# Tuning a nanobody against competence protein ComK

The surface this nanobody covers on ComK, from an unclassified Ammoniphilus, combines a partly polar helix with loops rich in aromatic and aliphatic side chains. Acidic residues sit on the helix and just before it.

The target sequence, possibly one domain of the protein: MAAEPILVKDRGEATRLILFDEEKILPYTTHRFVNQLFQLFFLDLVSIQQYVQERISKKQLLPIPISPQQVIFPLRKQSHDELRTRGFLWVMHRQIDQVSSFRAKMNHSEIVLLNGQRILVPYTARFVQQQIRDSYYIEFCFQHTPLQFPQSLRPSLSGQAIAAAPTELQVELLRIAESIRKYASR

The starting nanobody (VHH): DVQLVESGGGLVQPGGSLRLSCAASGRTLSTYAVGWFRQAPGKAREFVVAISASGITKDAVSLEGRFTISRDNAKNTVYLQINSLRPEDTAVYYCASGFIFYRRLLRDGGAYSYWGQGTLVTVSS

This is the structural model for those sequences.
């Protein structure tokens, strides 16, 4: 999974969602997307963020463990010298094939996903690689907390505020969350 | 690293109300989930109510909403308000805390790392 902030002509900021075998344009920001995703997985971000901060001594760009093998981390998508989205790029660490310097732009690198998709980011390859290493370290720490993982962790609408009937958006988000869970839970 | 002390237990009449306190020392509770559990004589410990670090609450449906949890971060204290007390509410009440990443585990005593000594509540006429 990668969730990329994009600008859609005449509509503003949206999300380009890159999954294992599909790509979607979602009519809302990456911030809204990942918050809904975290709620579908019943995540308590205050507890998780405190846990992560204690282990990697950072306060910004924190990797978020969703499950024992699924960590996502944020990066800014664009530099200040372009018209820009305000949202973060969110990338699942285990979906990255490689990161290489982008020779056409100083202090830029290209993230190549396992499905061959490429994402240009305004960071050096060294910086991105450090974020990936932090994500793998958090995965290791999270896997050694066995009492925190229910036997079958499935995304559910019950992880959100109680509502009358699920909206079309909530049903679509649940389908997306199950897709993410399936291709990471090998 | 966190020490929990319950207080406010005692003898109350049926239909009465009681407020239990769970005071923490060592670390702040603001980033911890806090749960209340109870154990009646001869019975297994059971879940009563909990609050996550983000402020989401969960209660045992069988208790019919008579138990309300609240958090006061300034006092590093969590409260349990018990209303419409019944003789079956007689138990030792335990406060527990921990890093609970999945809100589905708020009901699971095994997910909590730190436990208080308990405070006895007796409901009798």
């Amino acid at each position: 999974m990668a969730a990329e902030p994009i600008l859609v002509k005449d509509r503003g900021e949206a999300t380009r969602l890159i999954l294992f075998d599909e790509e979607k344009i979602l009519p809302y920001t990456t911030h809204r997307f990942v918050n809904q995703l975290f709620q579908l997985f019943f995540l308590d971000l205050v507890s998780i963020q405190q846990y992560v901060q204690e282990r990697i001594s950072k306060k910004q760009l924190l990797p978020i463990p969703i499950s024992p093998q699924q960590v996502i981390f944020p990066l800014r998508k664009q530099s200040h010298d372009e018209l820009r989205t305000r949202g973060f790029l969110w990338v699942m660490h285990r979906q990255i094939d490689q990161v290489s310097s982008f020779r056409a732009k100083m202090n830029h690198s290209e993230i190549v996903l396992l499905n061959g998709q490429r994402i240009l980011v305004p960071y050096t390859a060294r910086f991105v690689q450090q974020q990936i290493r932090d994500s793998y370290y958090i995965e290791f720490c999270f896997q050694h907390t066995p009492l925190q993982f229910p036997q079958s962790l499935r995304p559910s609408l019950s992880g959100q505020a109680i509502a009358a009937a699920p909206t079309e958006l909530q049903v679509e988000l649940l389908r997306i969350a199950e897709s993410i869970r399936k291709y990471a839970s090998r | 690293d966190v020490q929990l002390v319950e207080s406010g237990g005692g003898l109350v009449q049926p239909g009465g109300s009681l407020r239990l306190s769970c005071a923490a020392s060592g670390r702040t509770l603001s980033t911890y989930a806090v749960g209340w559990f109870r154990q009646a004589p001869g019975k297994a410990r059971e879940f009563v109510v909990a609050i996550s670090a983000s402020g989401i609450t969960k209660d045992a449906v069988s208790l019919e909403g008579r138990f309300t949890i609240s958090r006061d971060n300034a006092k590093n204290t969590v409260y349990l308000q018990i209303n419409s007390l019944r003789p079956e509410d007689t138990a030792v009440y335990y406060c527990a805390s921990g890093f609970i990443f999945y809100r589905r585990l708020l009901r699971d005593g095994g997910a909590y790392s730190y436990w208080g000594q308990g405070t006895l509540v007796t409901v009798s006429s």

All structures and binding outcomes here are computed rather than measured, so they may be mistaken. Numbering is sequential along each chain, not an antibody scheme. Each step mutates the template, meaning the best binder so far.

## Step 1

What happens when CDR3 takes I100V and Y102R?

Result: The binder is far less likely to bind, by the model. Its Tyr102 lay against target Leu43, Phe142, Phe149, Pro150 and Leu153 and hydrogen-bonded to the Ile66 backbone, while binder Ile100 hardly made contact. The variant has no reliable placement. A charge among hydrophobic residues is the likelier cause, though neither mutation is isolated.

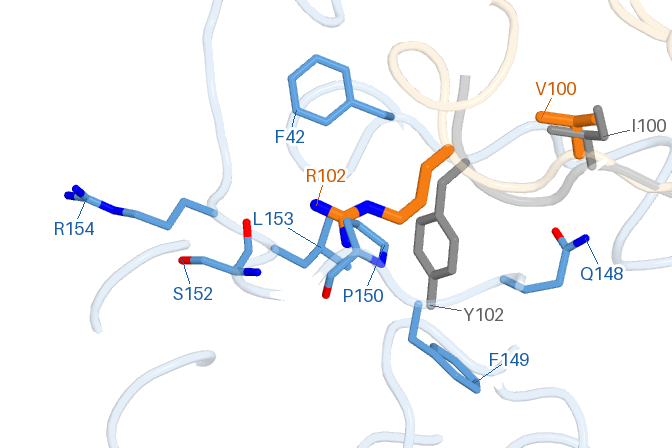
Y102R and I100V laid onto the template's pose near target Phe149, Pro150 and Leu153, with old side chains gray, new ones orange and target residues blue. Only one of the repeated predictions is pictured each time, with dashes for its possible hydrogen bonds; the text counts only contacts that most of the models share.

## Step 2

How does R104I fare alone?

Result: Predicted affinity is much lower. Binder Arg104 rested on target Phe42, and with isoleucine no convincing complex emerges. Isoleucine would ordinarily suit an aromatic neighbour, so the contacts do not explain this.

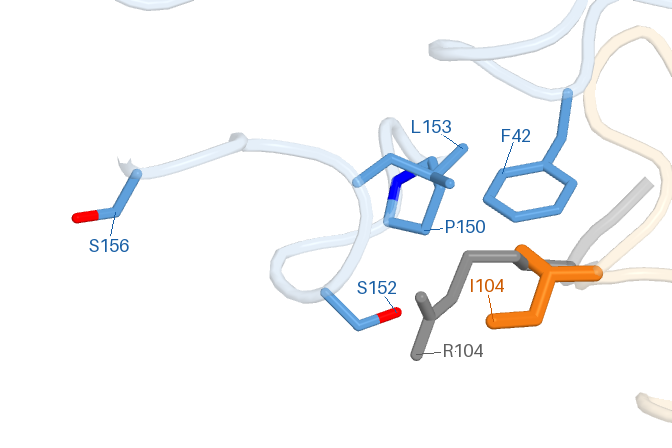
R104I beside target Phe42, Pro150 and Leu153.

## Step 3

What do F99Y and R104G do together?

Result: The modelled interface is about as good as before, and the template stays. Binder Tyr99 keeps phenylalanine's contacts with target Ser47 and Gln50, reaches Tyr51 and hydrogen-bonds to Glu54. Binder Gly104 nearly lets go of target Phe42, and contacts with target Phe142 and Gln39 disappear. Gains and losses may cancel.

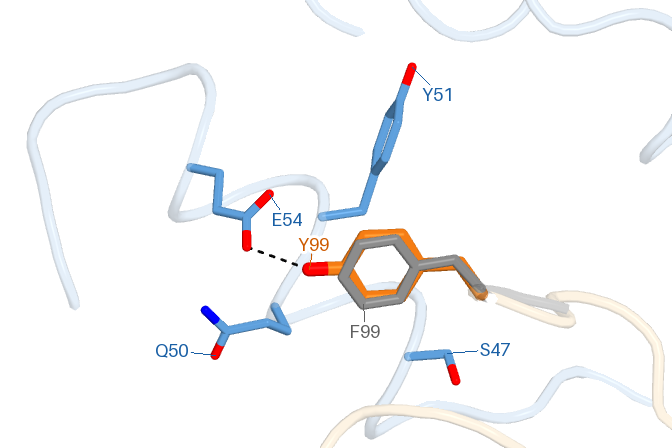
F99Y with target Ser47, Gln50, Tyr51 and Glu54.

## Step 4

What follows from L105T, further along CDR3?

Result: This mutation is expected to hurt. Binder Leu105 leaned on Gln148 and Pro150 in a target loop, and the variant's position is uncertain. Threonine, shorter and more polar, probably covers that patch poorly.

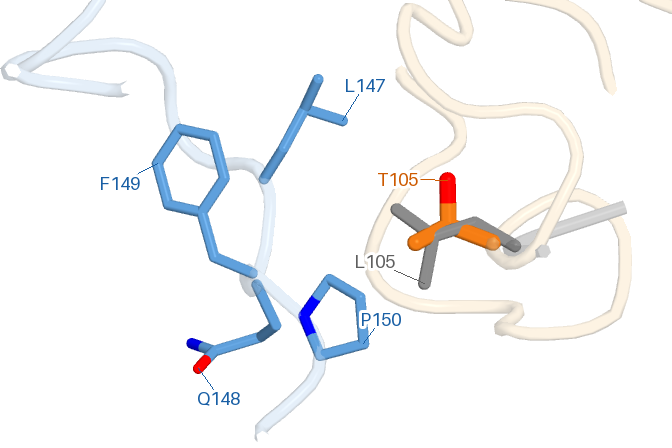
L105T beside target Gln148, Phe149 and Pro150.

## Step 5

What if R103Y accompanies R104I?

Result: The modelled interface improves, and both mutations enter the template. Binder Tyr103 retains arginine's hydrogen bonds to the target backbone at Gln39 and Phe42, and extends its packing from Phe42 to Leu43. Binder Ile104 touches target Phe42, and binder Ser54 gains contact with target Val46. Only Tyr103 separates this design from step 2, so tyrosine makes the difference beside Ile104, perhaps through broader hydrophobic contact.

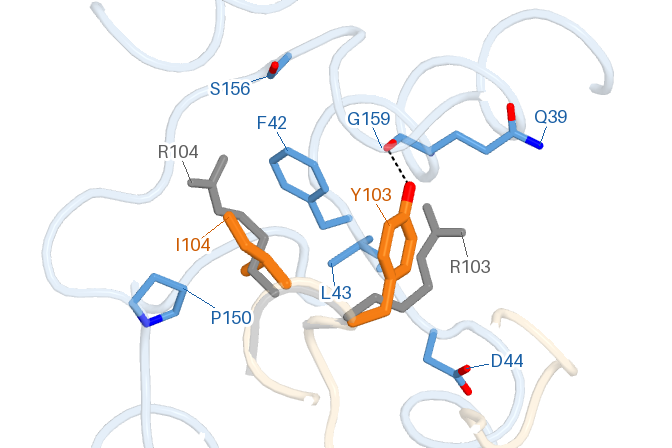
R103Y and R104I with target Gln39, Phe42 and Leu43.

## Step 6

How does the template respond to Y103G?

Result: Predicted affinity drops steeply. Binder Tyr103 covered target Phe42 and Leu43, and without it no dependable pose is found. Glycine removes the ring and may also loosen the backbone that paired with target Phe42.

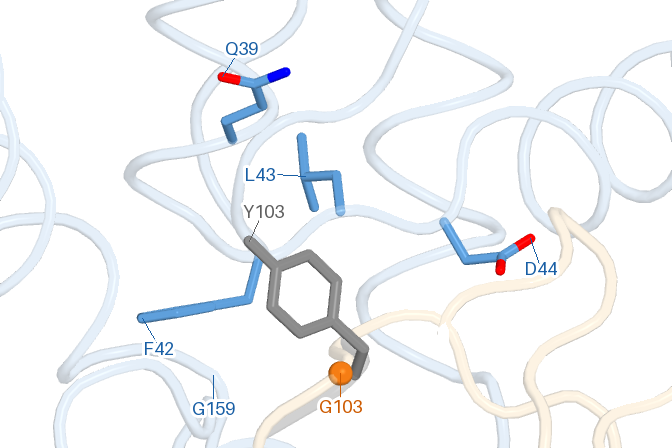
Y103G near target Gln39, Phe42 and Leu43.

## Step 7

What about A53F in CDR2 with A111T in CDR3?

Result: By the model, binding becomes much less likely. Binder Ala53 touched target Val46 and made a backbone hydrogen bond to Asp44, while binder Ala111 made one to target Gln148. The variant cannot be placed reliably. Phenylalanine may crowd the start of the target helix, but either mutation could be responsible.

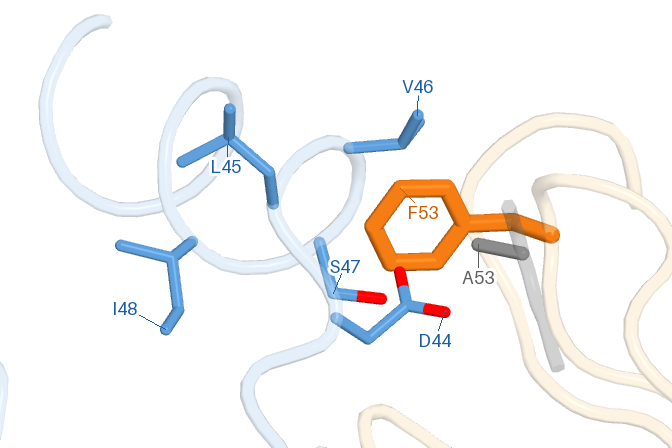
A53F laid onto the template's pose near target Asp44, Val46 and Ser47.

## Step 8

Where do S30D in CDR1 and Y102A lead?

Result: The pair is expected to hurt badly. Binder Ser30 only grazed target Val46, whereas binder Tyr102 sat among target Leu43, Phe142 and Phe149. No clear pose remains. Alanine may be too small for that hydrophobic patch, though the added charge could contribute.

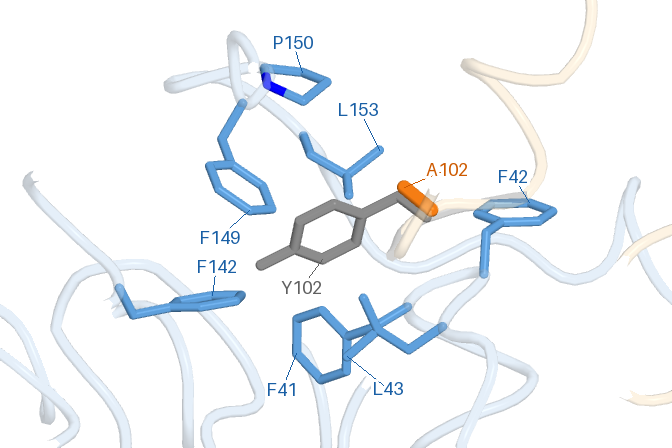
Y102A among target Leu43, Phe142, Phe149 and Pro150.

## Step 9

What is the effect of S54Y with Y103V?

Result: Predicted affinity is far lower. Binder Ser54 hydrogen-bonded to target Asp44, and binder Tyr103 engaged target Gln39, Phe42 and Leu43. The variant finds no trustworthy arrangement, possibly because one site gains bulk while the other loses its ring.

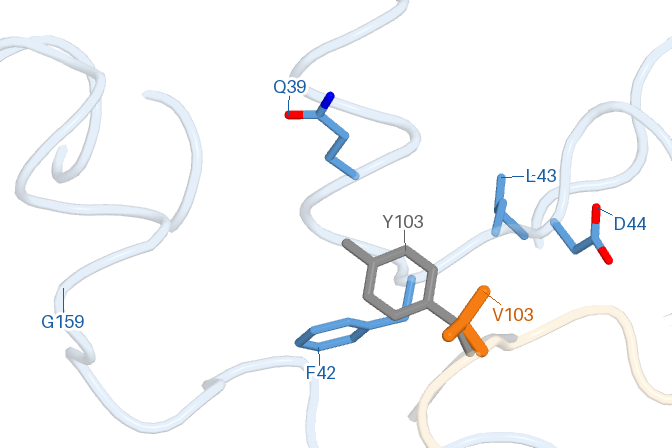
Y103V beside target Gln39, Phe42 and Leu43.

## Step 10

How do Y103R and L105G combine?

Result: The design is much less likely to bind, by the model. Glycine removes the binder side chain that met target Phe149 and Pro150, and the pose becomes uncertain. Y103R also recreates the binder's Arg103 and Ile104 pairing from step 2, so glycine cannot take the blame alone.

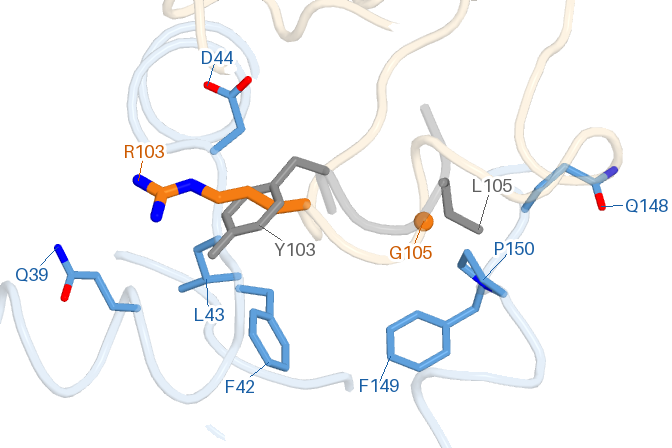
Y103R and L105G with target Phe42, Leu43, Phe149 and Pro150.

## Step 11

What happens with F101L and Y103R?

Result: A large loss of affinity is predicted. Binder Phe101 spanned target Ser47, Ile48, Tyr51, Phe142 and Leu147, and the variant has no settled placement. Leucine may not reach as far, but the pairing from step 2 again confounds the comparison.

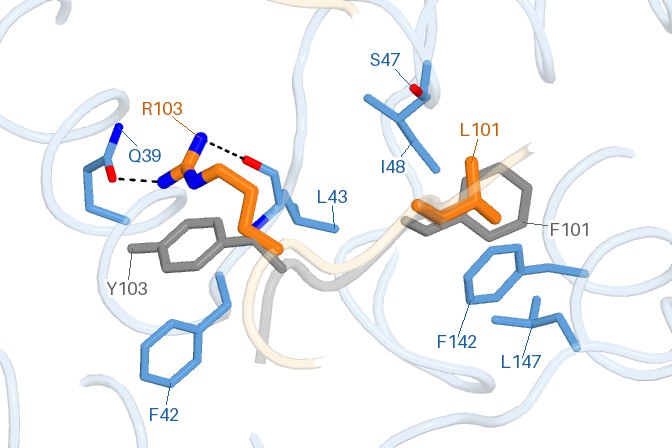
F101L and Y103R with target Phe42, Ser47, Ile48 and Phe142.

## Step 12

What does Y102V do by itself?

Result: Predicted affinity is higher, and valine joins the template. Binder Val102 keeps contact with target Phe149 and Pro150 and adds Phe42, giving up Leu43, Phe142, Leu153 and the Ile66 hydrogen bond. Binder Phe101 now reaches target Phe149, and binder Ile104 reaches target Leu153, although hydrogen bonds to target Gln39 and Gln148 go. Valine may preserve enough hydrophobic bulk while letting its neighbours repack.

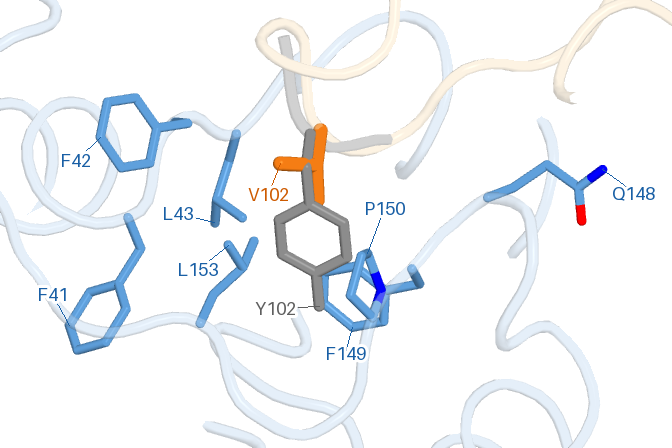
Y102V among target Phe42, Phe149 and Pro150.

## Step 13

How do I100L and F101L perform?

Result: The modelled interface deteriorates sharply. The pose shifts, and binder Leu100 gains a backbone hydrogen bond to target Ser47. Binder Leu101 still meets target Ser47, Ile48 and Tyr51 but loses Phe142, Gln148 and Phe149, while binder Leu105 leaves target Pro150. The ring seems to bridge helix and loop, although two residues changed.

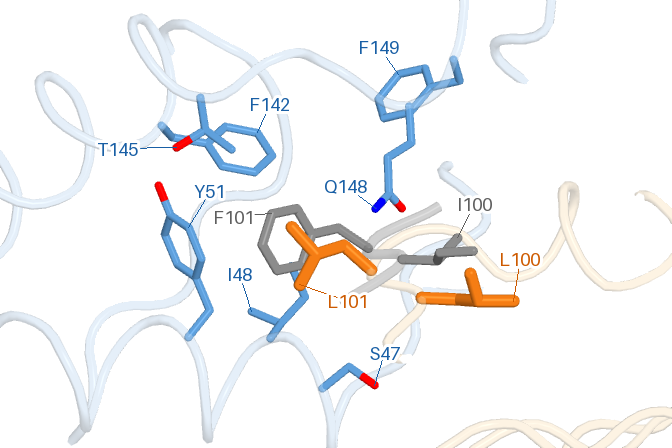
F101L and I100L with target Ser47, Tyr51, Phe142 and Phe149.

## Step 14

What comes of S52D in CDR2?

Result: It is expected to hurt severely. Binder Ser52 hydrogen-bonded to target Asp44, and the variant yields no credible complex. Facing one carboxylate with another probably replaces that bond with repulsion.

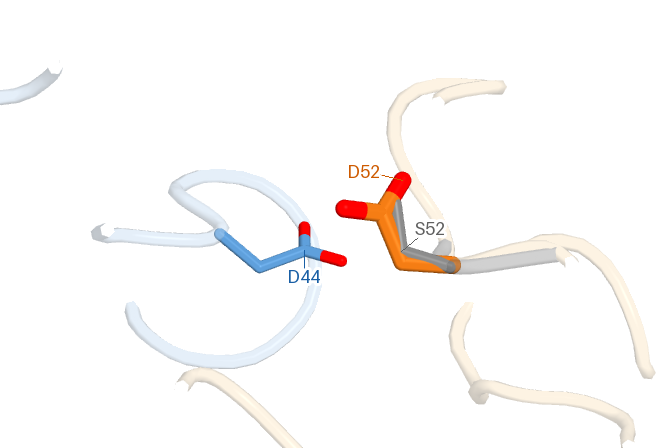
S52D laid onto the template's pose beside target Asp44.

## Step 15

What if F101R comes with I104H?

Result: The model makes binding far less likely. Binder Phe101 lay between the target's Ile48, Tyr51 and Phe149, and binder Ile104 touched target Phe42 and Leu153. The variant lacks a reliable pose. Both mutations bring polarity to hydrophobic surfaces, and their effects cannot be separated.

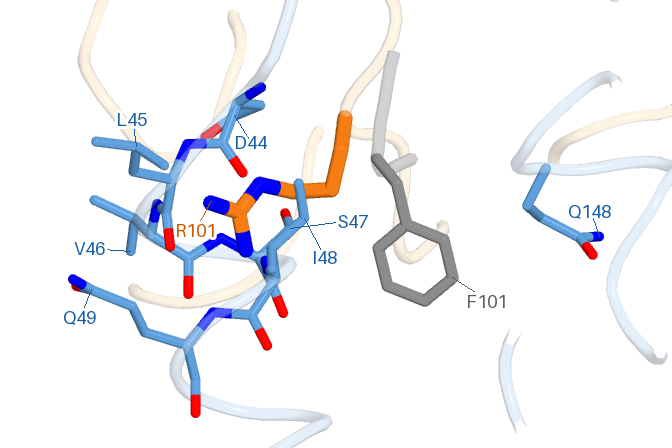
F101R laid onto the template's pose near target Asp44, Ser47 and Ile48.

## Step 16

How does F99R fare with the reversion V102Y?

Result: The binder is more likely to bind, by the model, and both mutations are kept. Binder Arg99 trades packing against target Ser47, Gln50 and Tyr51 for a salt bridge to Glu54, despite the target's nearby Arg55. Binder Tyr102 recovers its earlier contacts, including the bond to target Ile66. This design differs from the step 5 template only by F99R, so arginine accounts for the gain over that design, plausibly through the salt bridge.

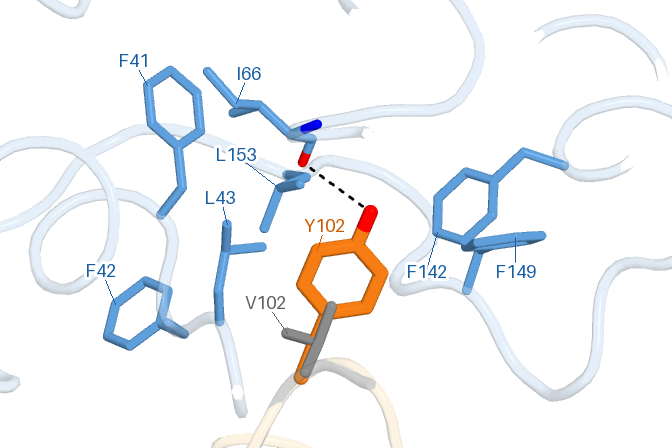
V102Y among target Leu43, Ile66, Phe142 and Phe149.

## Step 17

What do S54D and Y103R bring?

Result: The modelled interface deteriorates greatly. Binder Asp54 puts a negative charge beside target Asp44, which loses its hydrogen bonds to the side chains at binder positions 52 and 54. Binder Arg103 bonds to the target's Leu43 backbone but gives up packing there, along with the Gln39 bond. Both mutations may contribute, and neither is kept.

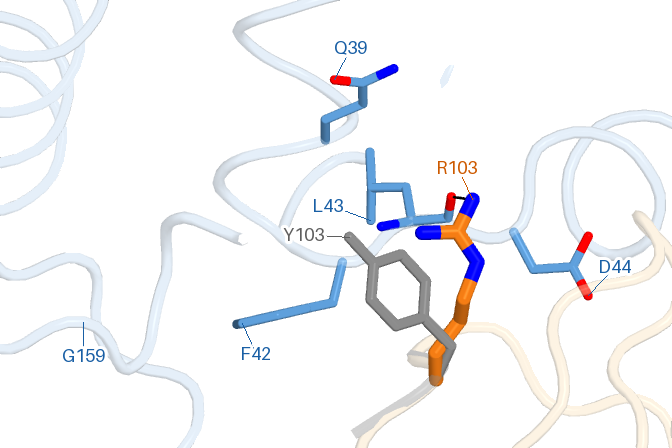
Y103R with target Gln39, Phe42, Leu43 and Asp44.

## The best design

The step 16 template, carrying F99R, R103Y and R104I, is the best overall: DVQLVESGGGLVQPGGSLRLSCAASGRTLSTYAVGWFRQAPGKAREFVVAISASGITKDAVSLEGRFTISRDNAKNTVYLQINSLRPEDTAVYYCASGRIFYYILLRDGGAYSYWGQGTLVTVSS

Its predicted affinity is far higher than that of the start, though the modelled interface is only moderately certain.

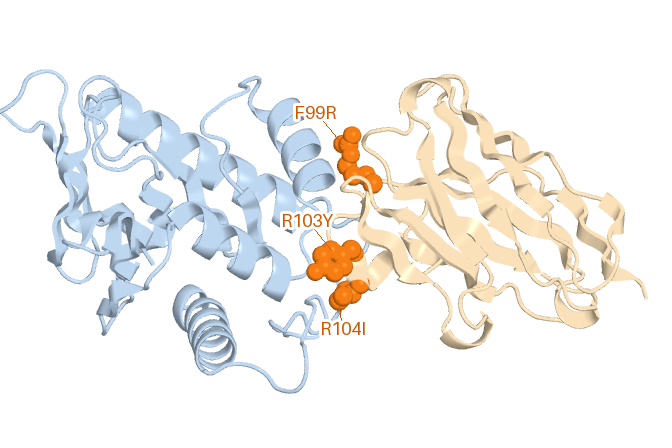
The final complex, with the target pale blue, the binder pale orange and the side chains of F99R, R103Y and R104I as orange spheres.

## What this target wants

The predictions favor a largely hydrophobic CDR3 whose backbone pairs with target Phe42 and Asp44. In the binder, that means phenylalanine at 101, tyrosine at 103 and leucine at 105. Position 102 accepts tyrosine or valine, and isoleucine works at 104 when Tyr103 is beside it. At the edge of this patch, binder Arg99 complements target Glu54, while the small hydroxyl side chains of binder Ser52 and Ser54 suit target Asp44.

The predictions disfavor acidic residues facing target Asp44 and, in the binder, glycine at 103, threonine at 105 and Arg103 next to Ile104. Bulk at binder positions 53 or 54, loss of the ring at 101, and arginine or alanine at 102 also look risky, though that evidence comes only from paired mutations.